The starting design is an 85-residue minibinder that lays its second and third helices against a mostly helical site on a PRD domain-containing protein from an unclassified Bacillus.

Target: MNRDDLNERLRVLQFSNTITAEAAQITVKAYGHLTATLSREDILQGEMLFTHLPMALSRLASGENIENPPAQVLQEALNAGYADEARNEVSYIEEQWGRALPDAEKGYLMIHYSLVFQVNTGGETG

Starting binder: NEPSEEDAEEILELLEELAEEIKKSGKSPLEKLIFLHFIEFFKPQVKKGKLDKDVLIIILKEAKEVFPDDPAIQELVDKLLEKLQ

A model of the two together, with the target as the first chain:
Amino acid sequence: MNRDDLNERLRVLQFSNTITAEAAQITVKAYGHLTATLSREDILQGEMLFTHLPMALSRLASGENIENPPAQVLQEALNAGYADEARNEVSYIEEQWGRALPDAEKGYLMIHYSLVFQVNTGGETG
Amino acid sequence: NEPSEEDAEEILELLEELAEEIKKSGKSPLEKLIFLHFIEFFKPQVKKGKLDKDVLIIILKEAKEVFPDDPAIQELVDKLLEKLQ
Repeated sequence: MNRDDLNERLRVLQFSNTITAEAAQITVKAYGHLTATLSREDILQGEMLFTHLPMALSRLASGENIENPPAQVLQEALNAGYADEARNEVSYIEEQWGRALPDAEKGYLMIHYSLVFQVNTGGETG
Repeated sequence: NEPSEEDAEEILELLEELAEEIKKSGKSPLEKLIFLHFIEFFKPQVKKGKLDKDVLIIILKEAKEVFPDDPAIQELVDKLLEKLQ
């Protein structure tokens, strides 16, 4: 996913009223923070993360409750070796949003970011 | 362009079958959960006749790229895309 892909996706999601303008703006910032962290101009396999994030922020802004991810899957994400990097990206999103994310949403973001870091750093387990 | 009641039932059945095929796949638990979470998001929309087709099409097209060697997933995604487009 490059910057043009992201902008087109956010445009589609806003046009369908799936996401708010604020959620789109935070997602652009989160994308830029991640590309800077990875020293990349594109994010391999970023499509699901950057569809999830603006939808999640919009649902939280509307007061919707988020269920926890399965504990076993979250534990696998935390053990993948990118927990510190993923946590830094989640903290950046909280800073831009101006408030803490619920633990359930942080769990989903840890899962998404762990996968993205694995794919973009050439991280084979082992 | 909202689906009829019959189309909604067919879309729900196809989404359930897709979820089962994703669960059976050899992908990592992280990849599976990501797609399964989106599928659960769309089920209530289909039931209410308020399906966000553009978002579902995005997710289905990504599933084709993530599961390229799974003919059951490919067929289910193609059937769903035909219903939505």

Binder helix 2 runs from the target's E76 past I111 and M48 to M55, while helix 3 reaches the target's R9, V12 and L13. All structures and outcomes here are computed, and no affinity has been measured. Each mutant is compared with the parent, the best design so far.

Does D to N at position 52 raise, lower or preserve binding? This binder loop residue hydrogen-bonds to the target's T18.

Prediction: It lowers it. N52 keeps the hydrogen bond, though binder F41 loses the target's R59. The lost charge may matter, but the contacts offer no clear explanation.

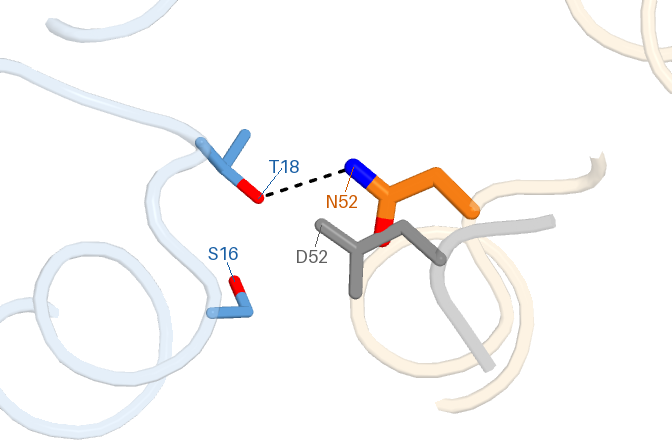
D to N at position 52 beside the target's S16 and T18, with the old side chain gray, the new one orange and target residues blue. These views use one predicted model apiece and draw its polar contacts as dashes; the text follows the consensus of the predictions, so the two can differ.

Gain, loss or no change from L to V at position 30, F to I at 35 and E to F at 62? In helix 2, L30 touches the target's E76, A77, I111, S114 and L115, and F35 touches M48. In helix 3, E62 meets the target's M48 and like-charged E47.

Prediction: A large loss. V30 reaches only the target's V73 and A77, I35 has no lasting contact, and F62 meets Q45 and M48. Smaller side chains at 30 and 35 may leave gaps, though no replacement can be singled out.

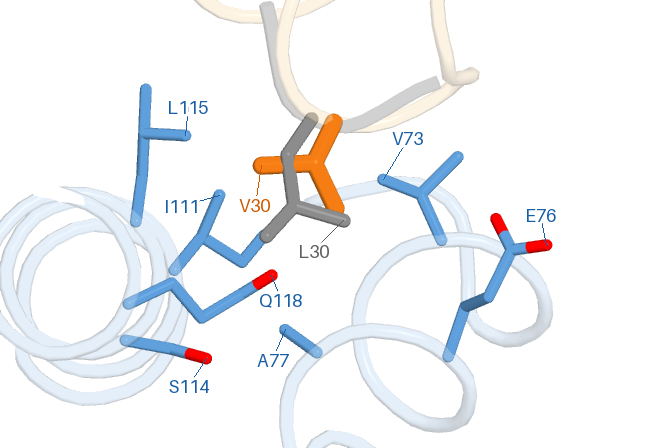
L to V at position 30, with the target's V73, E76, A77, I111, S114, L115 and Q118.

If we make I to K at position 34 and F to Y at 35, do we lose affinity? Both rest on the target's M48, and I34 also touches I111 and H112.

Prediction: Yes, affinity falls sharply, and the mutant cannot be placed reliably on the target. Burying a lysine in this largely nonpolar patch is a plausible cause, although the tyrosine may contribute.

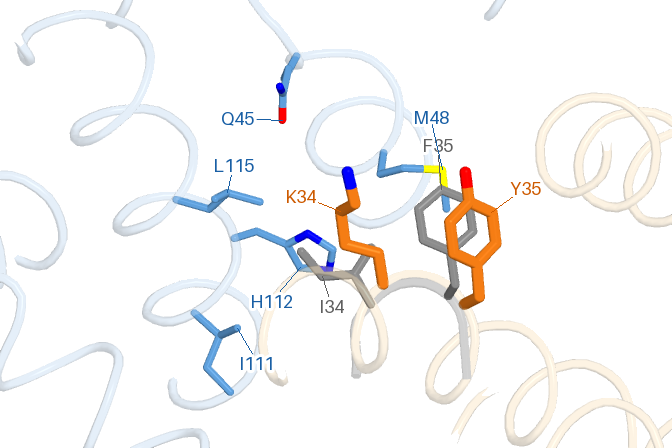
I to K at position 34 and F to Y at 35, with the target's Q45, M48, I111, H112 and L115.

Is it worth changing E to R at position 31 and I to D at 34? E31 hydrogen-bonds to the target's Q45 and touches L115, while I34 sits among M48, I111 and H112.

Prediction: Probably not; binding drops steeply. R31 keeps the bond to Q45 but leaves L115. D34 stays against M48 and hydrogen-bonds to H112 but loses I111. Both mutants with a charge at 34 fare badly, suggesting a need for hydrophobic bulk, though neither isolates it.

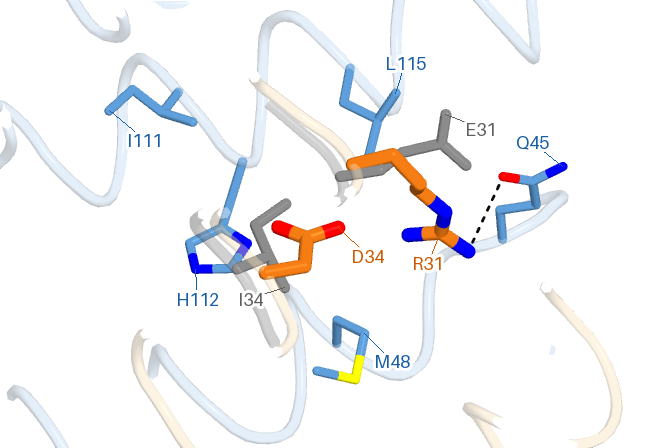
I to D at position 34 and E to R at 31, with the target's Q45, M48, I111, H112 and L115.

Is a mutant with F to T at position 41 and I to Y at 59 likely to gain or lose affinity? F41 in helix 2 lies against the target's M55 and R59, and I59 in helix 3 against M48.

Prediction: Likely to lose a great deal. T41 makes no stable contact. Y59 touches the target's M48 and T51, while binder F38 loses T51 and H52. The tyrosine may crowd F38, or the missing ring at 41 may be the greater cost.

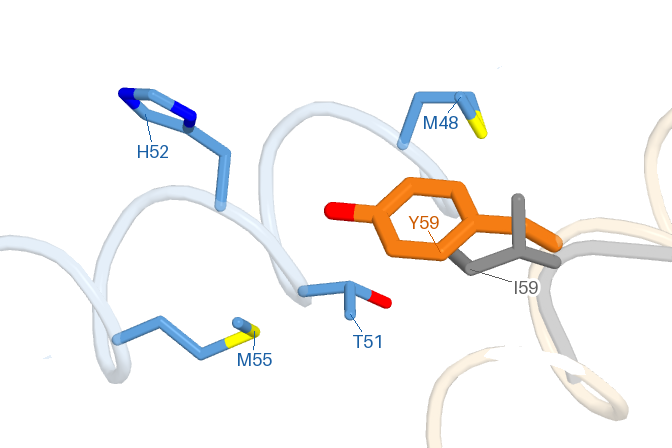
I to Y at position 59, with the target's M48, T51, H52 and M55.

Is L to R at position 30 expected to enhance or reduce affinity? The leucine sits among the target's E76, A77, I111, S114 and L115.

Prediction: Expected to enhance it. R30 stays against the target's A77 and I111, forms a salt bridge and a backbone hydrogen bond with E76, and hydrogen-bonds to S114 and Q118. Its long stem seems to cover the nonpolar surface while its tip suits the polar rim, though which feature matters is unclear. This mutant becomes the parent.

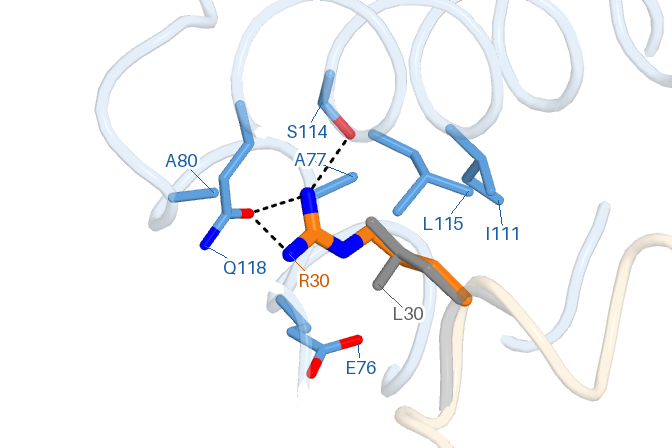
L to R at position 30, with the target's E76, A77, A80, I111, S114, L115 and Q118.

Do F to P at position 38 and D to Y at 52 raise, lower or preserve binding? F38 in helix 2 contacts the target's M48, T51, H52 and M55, and D52 bonds to T18.

Prediction: They raise it. P38 only grazes M48, while Y52 lies against T18 and M55. Binder R30 and I34 gain the target's L115, and D54 bonds to S16. Proline usually strains a helix, so the tyrosine or a subtle resettling may compensate, but the effects cannot be separated. Both replacements join R30 in the parent.

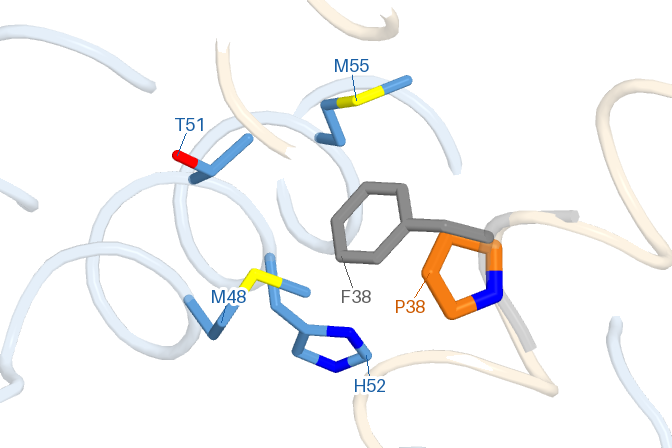
F to P at position 38, with the target's M48, T51, H52 and M55.

Gain, loss or no change from S to A at position 28 and I to T at 58? Loop residue S28 skims the target's E76 and G126, and I58 in helix 3 contacts R9, L13 and T51.

Prediction: A large loss, with no dependable binding arrangement. The smaller, more polar threonine probably covers L13 poorly, although the alanine cannot be excluded.

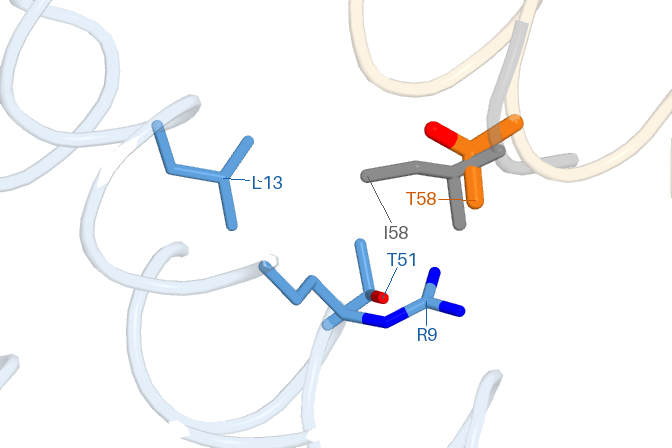
I to T at position 58, with the target's R9, L13 and T51.

If we make E to D at position 31, do we lose affinity? In this parent, E31 touches the target's L115 and hydrogen-bonds to T125.

Prediction: Yes, affinity falls. D31 merely brushes L115, binder P29 leaves the target's V73 and E76, and R30 loses its backbone bond. With the charge unchanged, shorter reach is the likely problem.

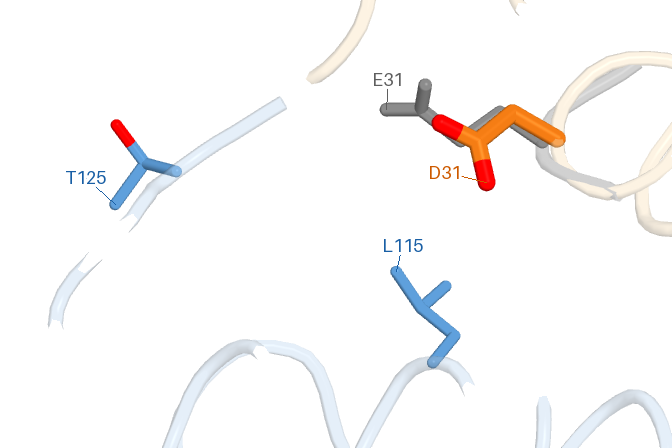
E to D at position 31, with the target's L115 and T125.

Is I to D at position 58 worth making? The isoleucine rests against the target's R9, L13 and T51.

Prediction: Probably not; binding falls sharply and no trustworthy complex emerges. Aspartate could in principle pair with R9, but this spot appears to need a nonpolar surface instead.

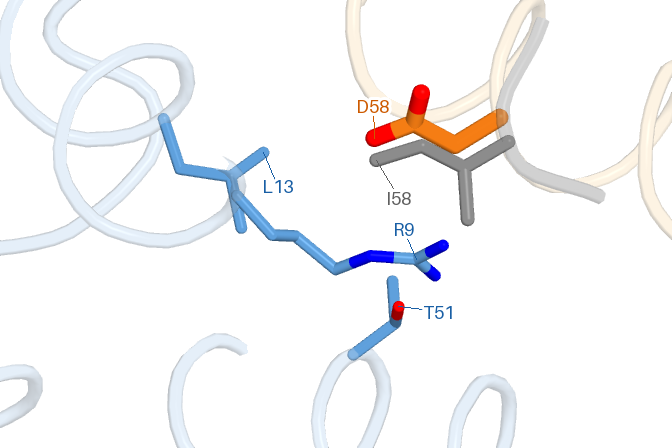
I to D at position 58, with the target's R9, L13 and T51.

Is the mutant with H to D at position 37 likely to gain or lose affinity? This helix 2 histidine leans on the target's Y108.

Prediction: Likely to lose it. D37 still touches Y108 and adds a hydrogen bond to it, but binder I34, D54 and I58 lose contacts elsewhere. A ring may suit this aromatic neighbour better than a small acid.

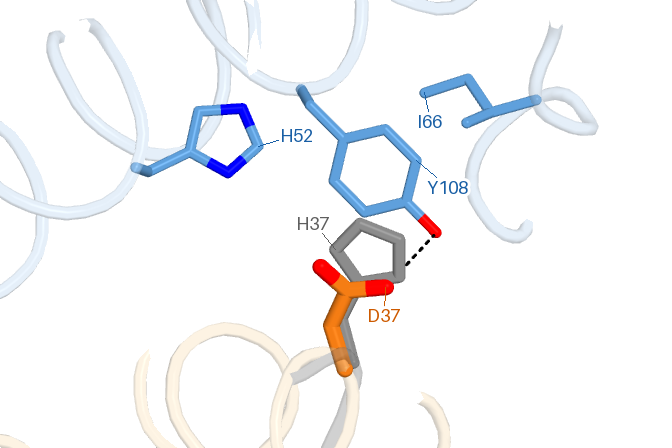
H to D at position 37, with the target's H52, I66 and Y108.

Is L to I at position 33 expected to enhance or reduce affinity? L33 in helix 2 touches the target's P70, V73 and Y108.

Prediction: Expected to do neither. I33 keeps P70 and V73 and trades Y108 for I111, so either shape seems to serve this hydrophobic patch. The parent keeps leucine.

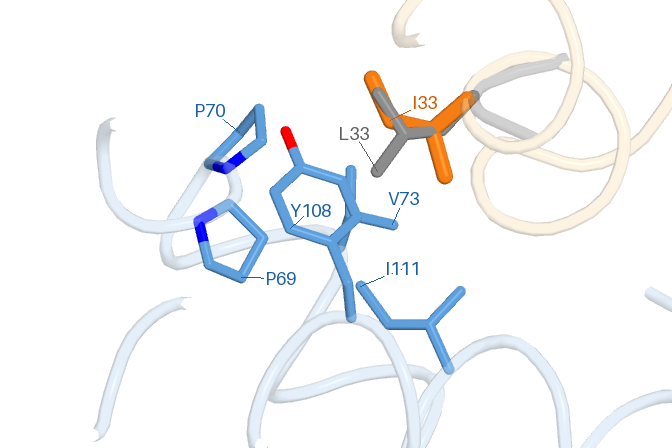
L to I at position 33, with the target's P69, P70, V73, Y108 and I111.

Does D to H at position 54 raise, lower or preserve binding? D54 in helix 3 touches the target's V12 and hydrogen-bonds to S16.

Prediction: It roughly preserves it. H54 lies against both residues without the hydrogen bond, which suggests that bond is dispensable. Aspartate stays.

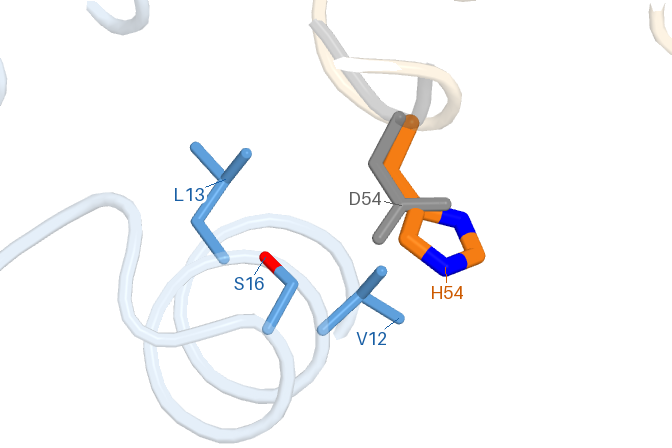
D to H at position 54, with the target's V12, L13 and S16.

Gain, loss or no change from F to L at position 35? The phenylalanine rests on the target's M48.

Prediction: A loss. L35 still meets M48, but binder R30, Y52 and D54 lose the target's L115, T18 and S16, respectively. The broader ring may help seat the whole binder.

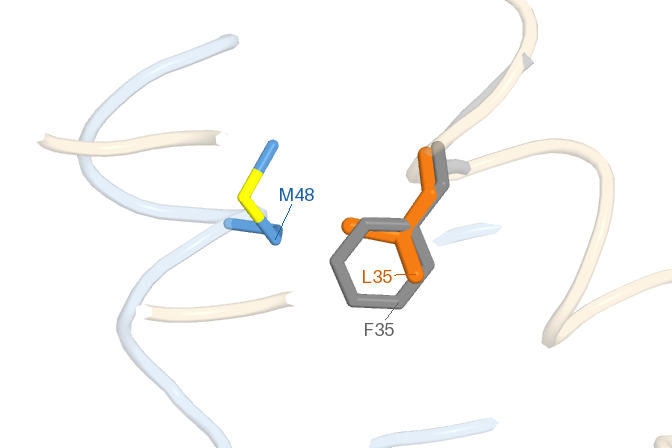
F to L at position 35, with the target's M48.

If we make R to I at position 30, do we lose affinity? R30 bonds to the target's E76, S114 and Q118 and touches A77, I111 and L115.

Prediction: No, affinity is about the same. I30 contacts E76, A77 and I111 without any polar bonds. Those bonds thus seem optional in this parent, perhaps offset by isoleucine's cheaper burial. Arginine is retained.

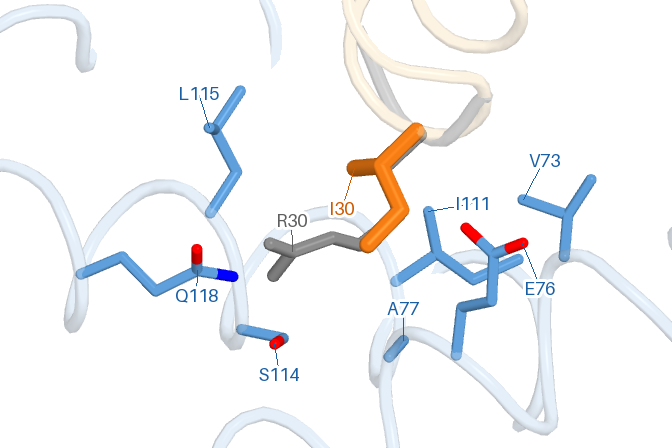
R to I at position 30, with the target's V73, E76, A77, I111, S114, L115 and Q118.

Are F to A at position 41 and V to K at 55 worth making? F41 now only brushes the target's M55, while V55 in helix 3 rests against it.

Prediction: Probably not; binding drops heavily. A41 has no lasting contact, and although K55 still meets M55, the binder shifts and loses its hold on the target's T18 and S16. A poorly accommodated charge, the missing ring or both could be responsible.

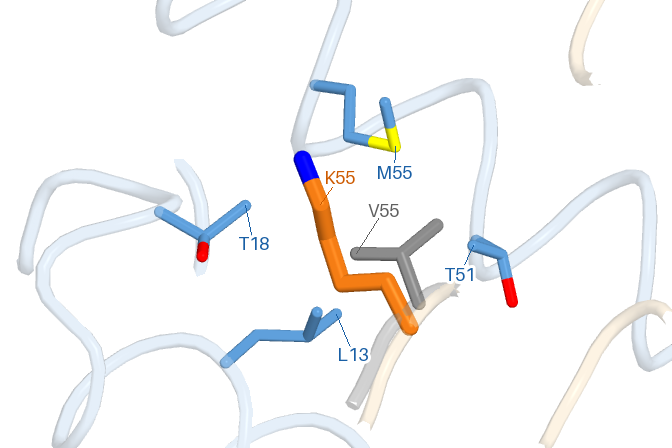
V to K at position 55, with the target's L13, T18, T51 and M55.

Is a mutant with H to F at position 37, F to L at 42 and I to F at 58 likely to gain or lose affinity? H37 touches the target's Y108, F42 in helix 2 has no persistent target contact, and I58 meets R9, L13 and T51.

Prediction: Likely to gain. F37 spans the target's H52, R59, I66 and Y108, and F58 covers R9, V12 and L13. L42 stays clear of the target, while binder F41 gains R59 and E64. Broader nonpolar coverage is a plausible reason, though no single replacement can take the credit. All three are kept.

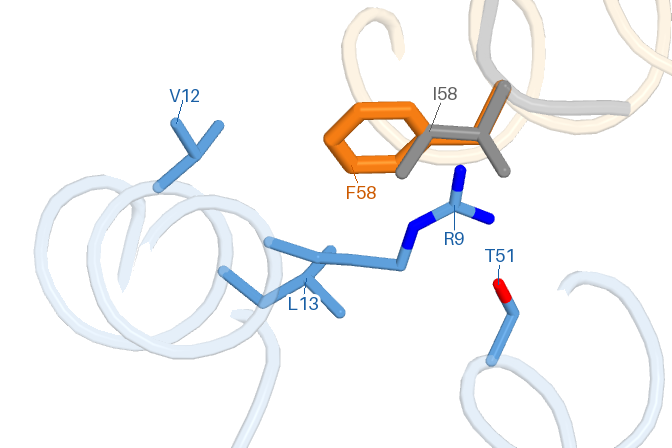
I to F at position 58, with the target's R9, V12, L13 and T51.

This mutant is the best overall, with a confidently modelled interface and far better predicted binding than the start. It carries R30, F37, P38, L42, Y52 and F58.

Final binder: NEPSEEDAEEILELLEELAEEIKKSGKSPREKLIFLFPIEFLKPQVKKGKLYKDVLIFILKEAKEVFPDDPAIQELVDKLLEKLQ

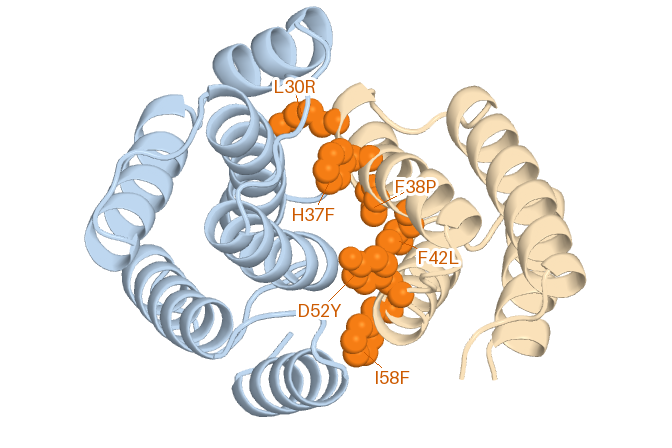
The whole final complex, with the target pale blue, the binder pale orange and side chains that differ from the start as orange spheres.

For this target, the predictions favor a largely hydrophobic face across both binder helices. On helix 2, that means leucine or isoleucine at 33 against the target's P70 and V73, and I34 and F35 against M48. Rings appear to suit 37, by the target's Y108, and 41, by R59. Position 30 takes arginine or isoleucine beside the target's E76 and I111, and 31 prefers glutamate to the shorter aspartate.

On helix 3, the predictions favor a bulky nonpolar residue at 58 over the target's L13, with V55 and I59 left in place against M55 and M48. Position 54 tolerates aspartate or histidine, while P38 and Y52 are supported only as a pair. Avoid aspartate at 37 or 58, asparagine at 52 and leucine at 35. Charges at 34 or 55, threonine at 58 and small side chains at 41 also look risky, though each appears only alongside another replacement.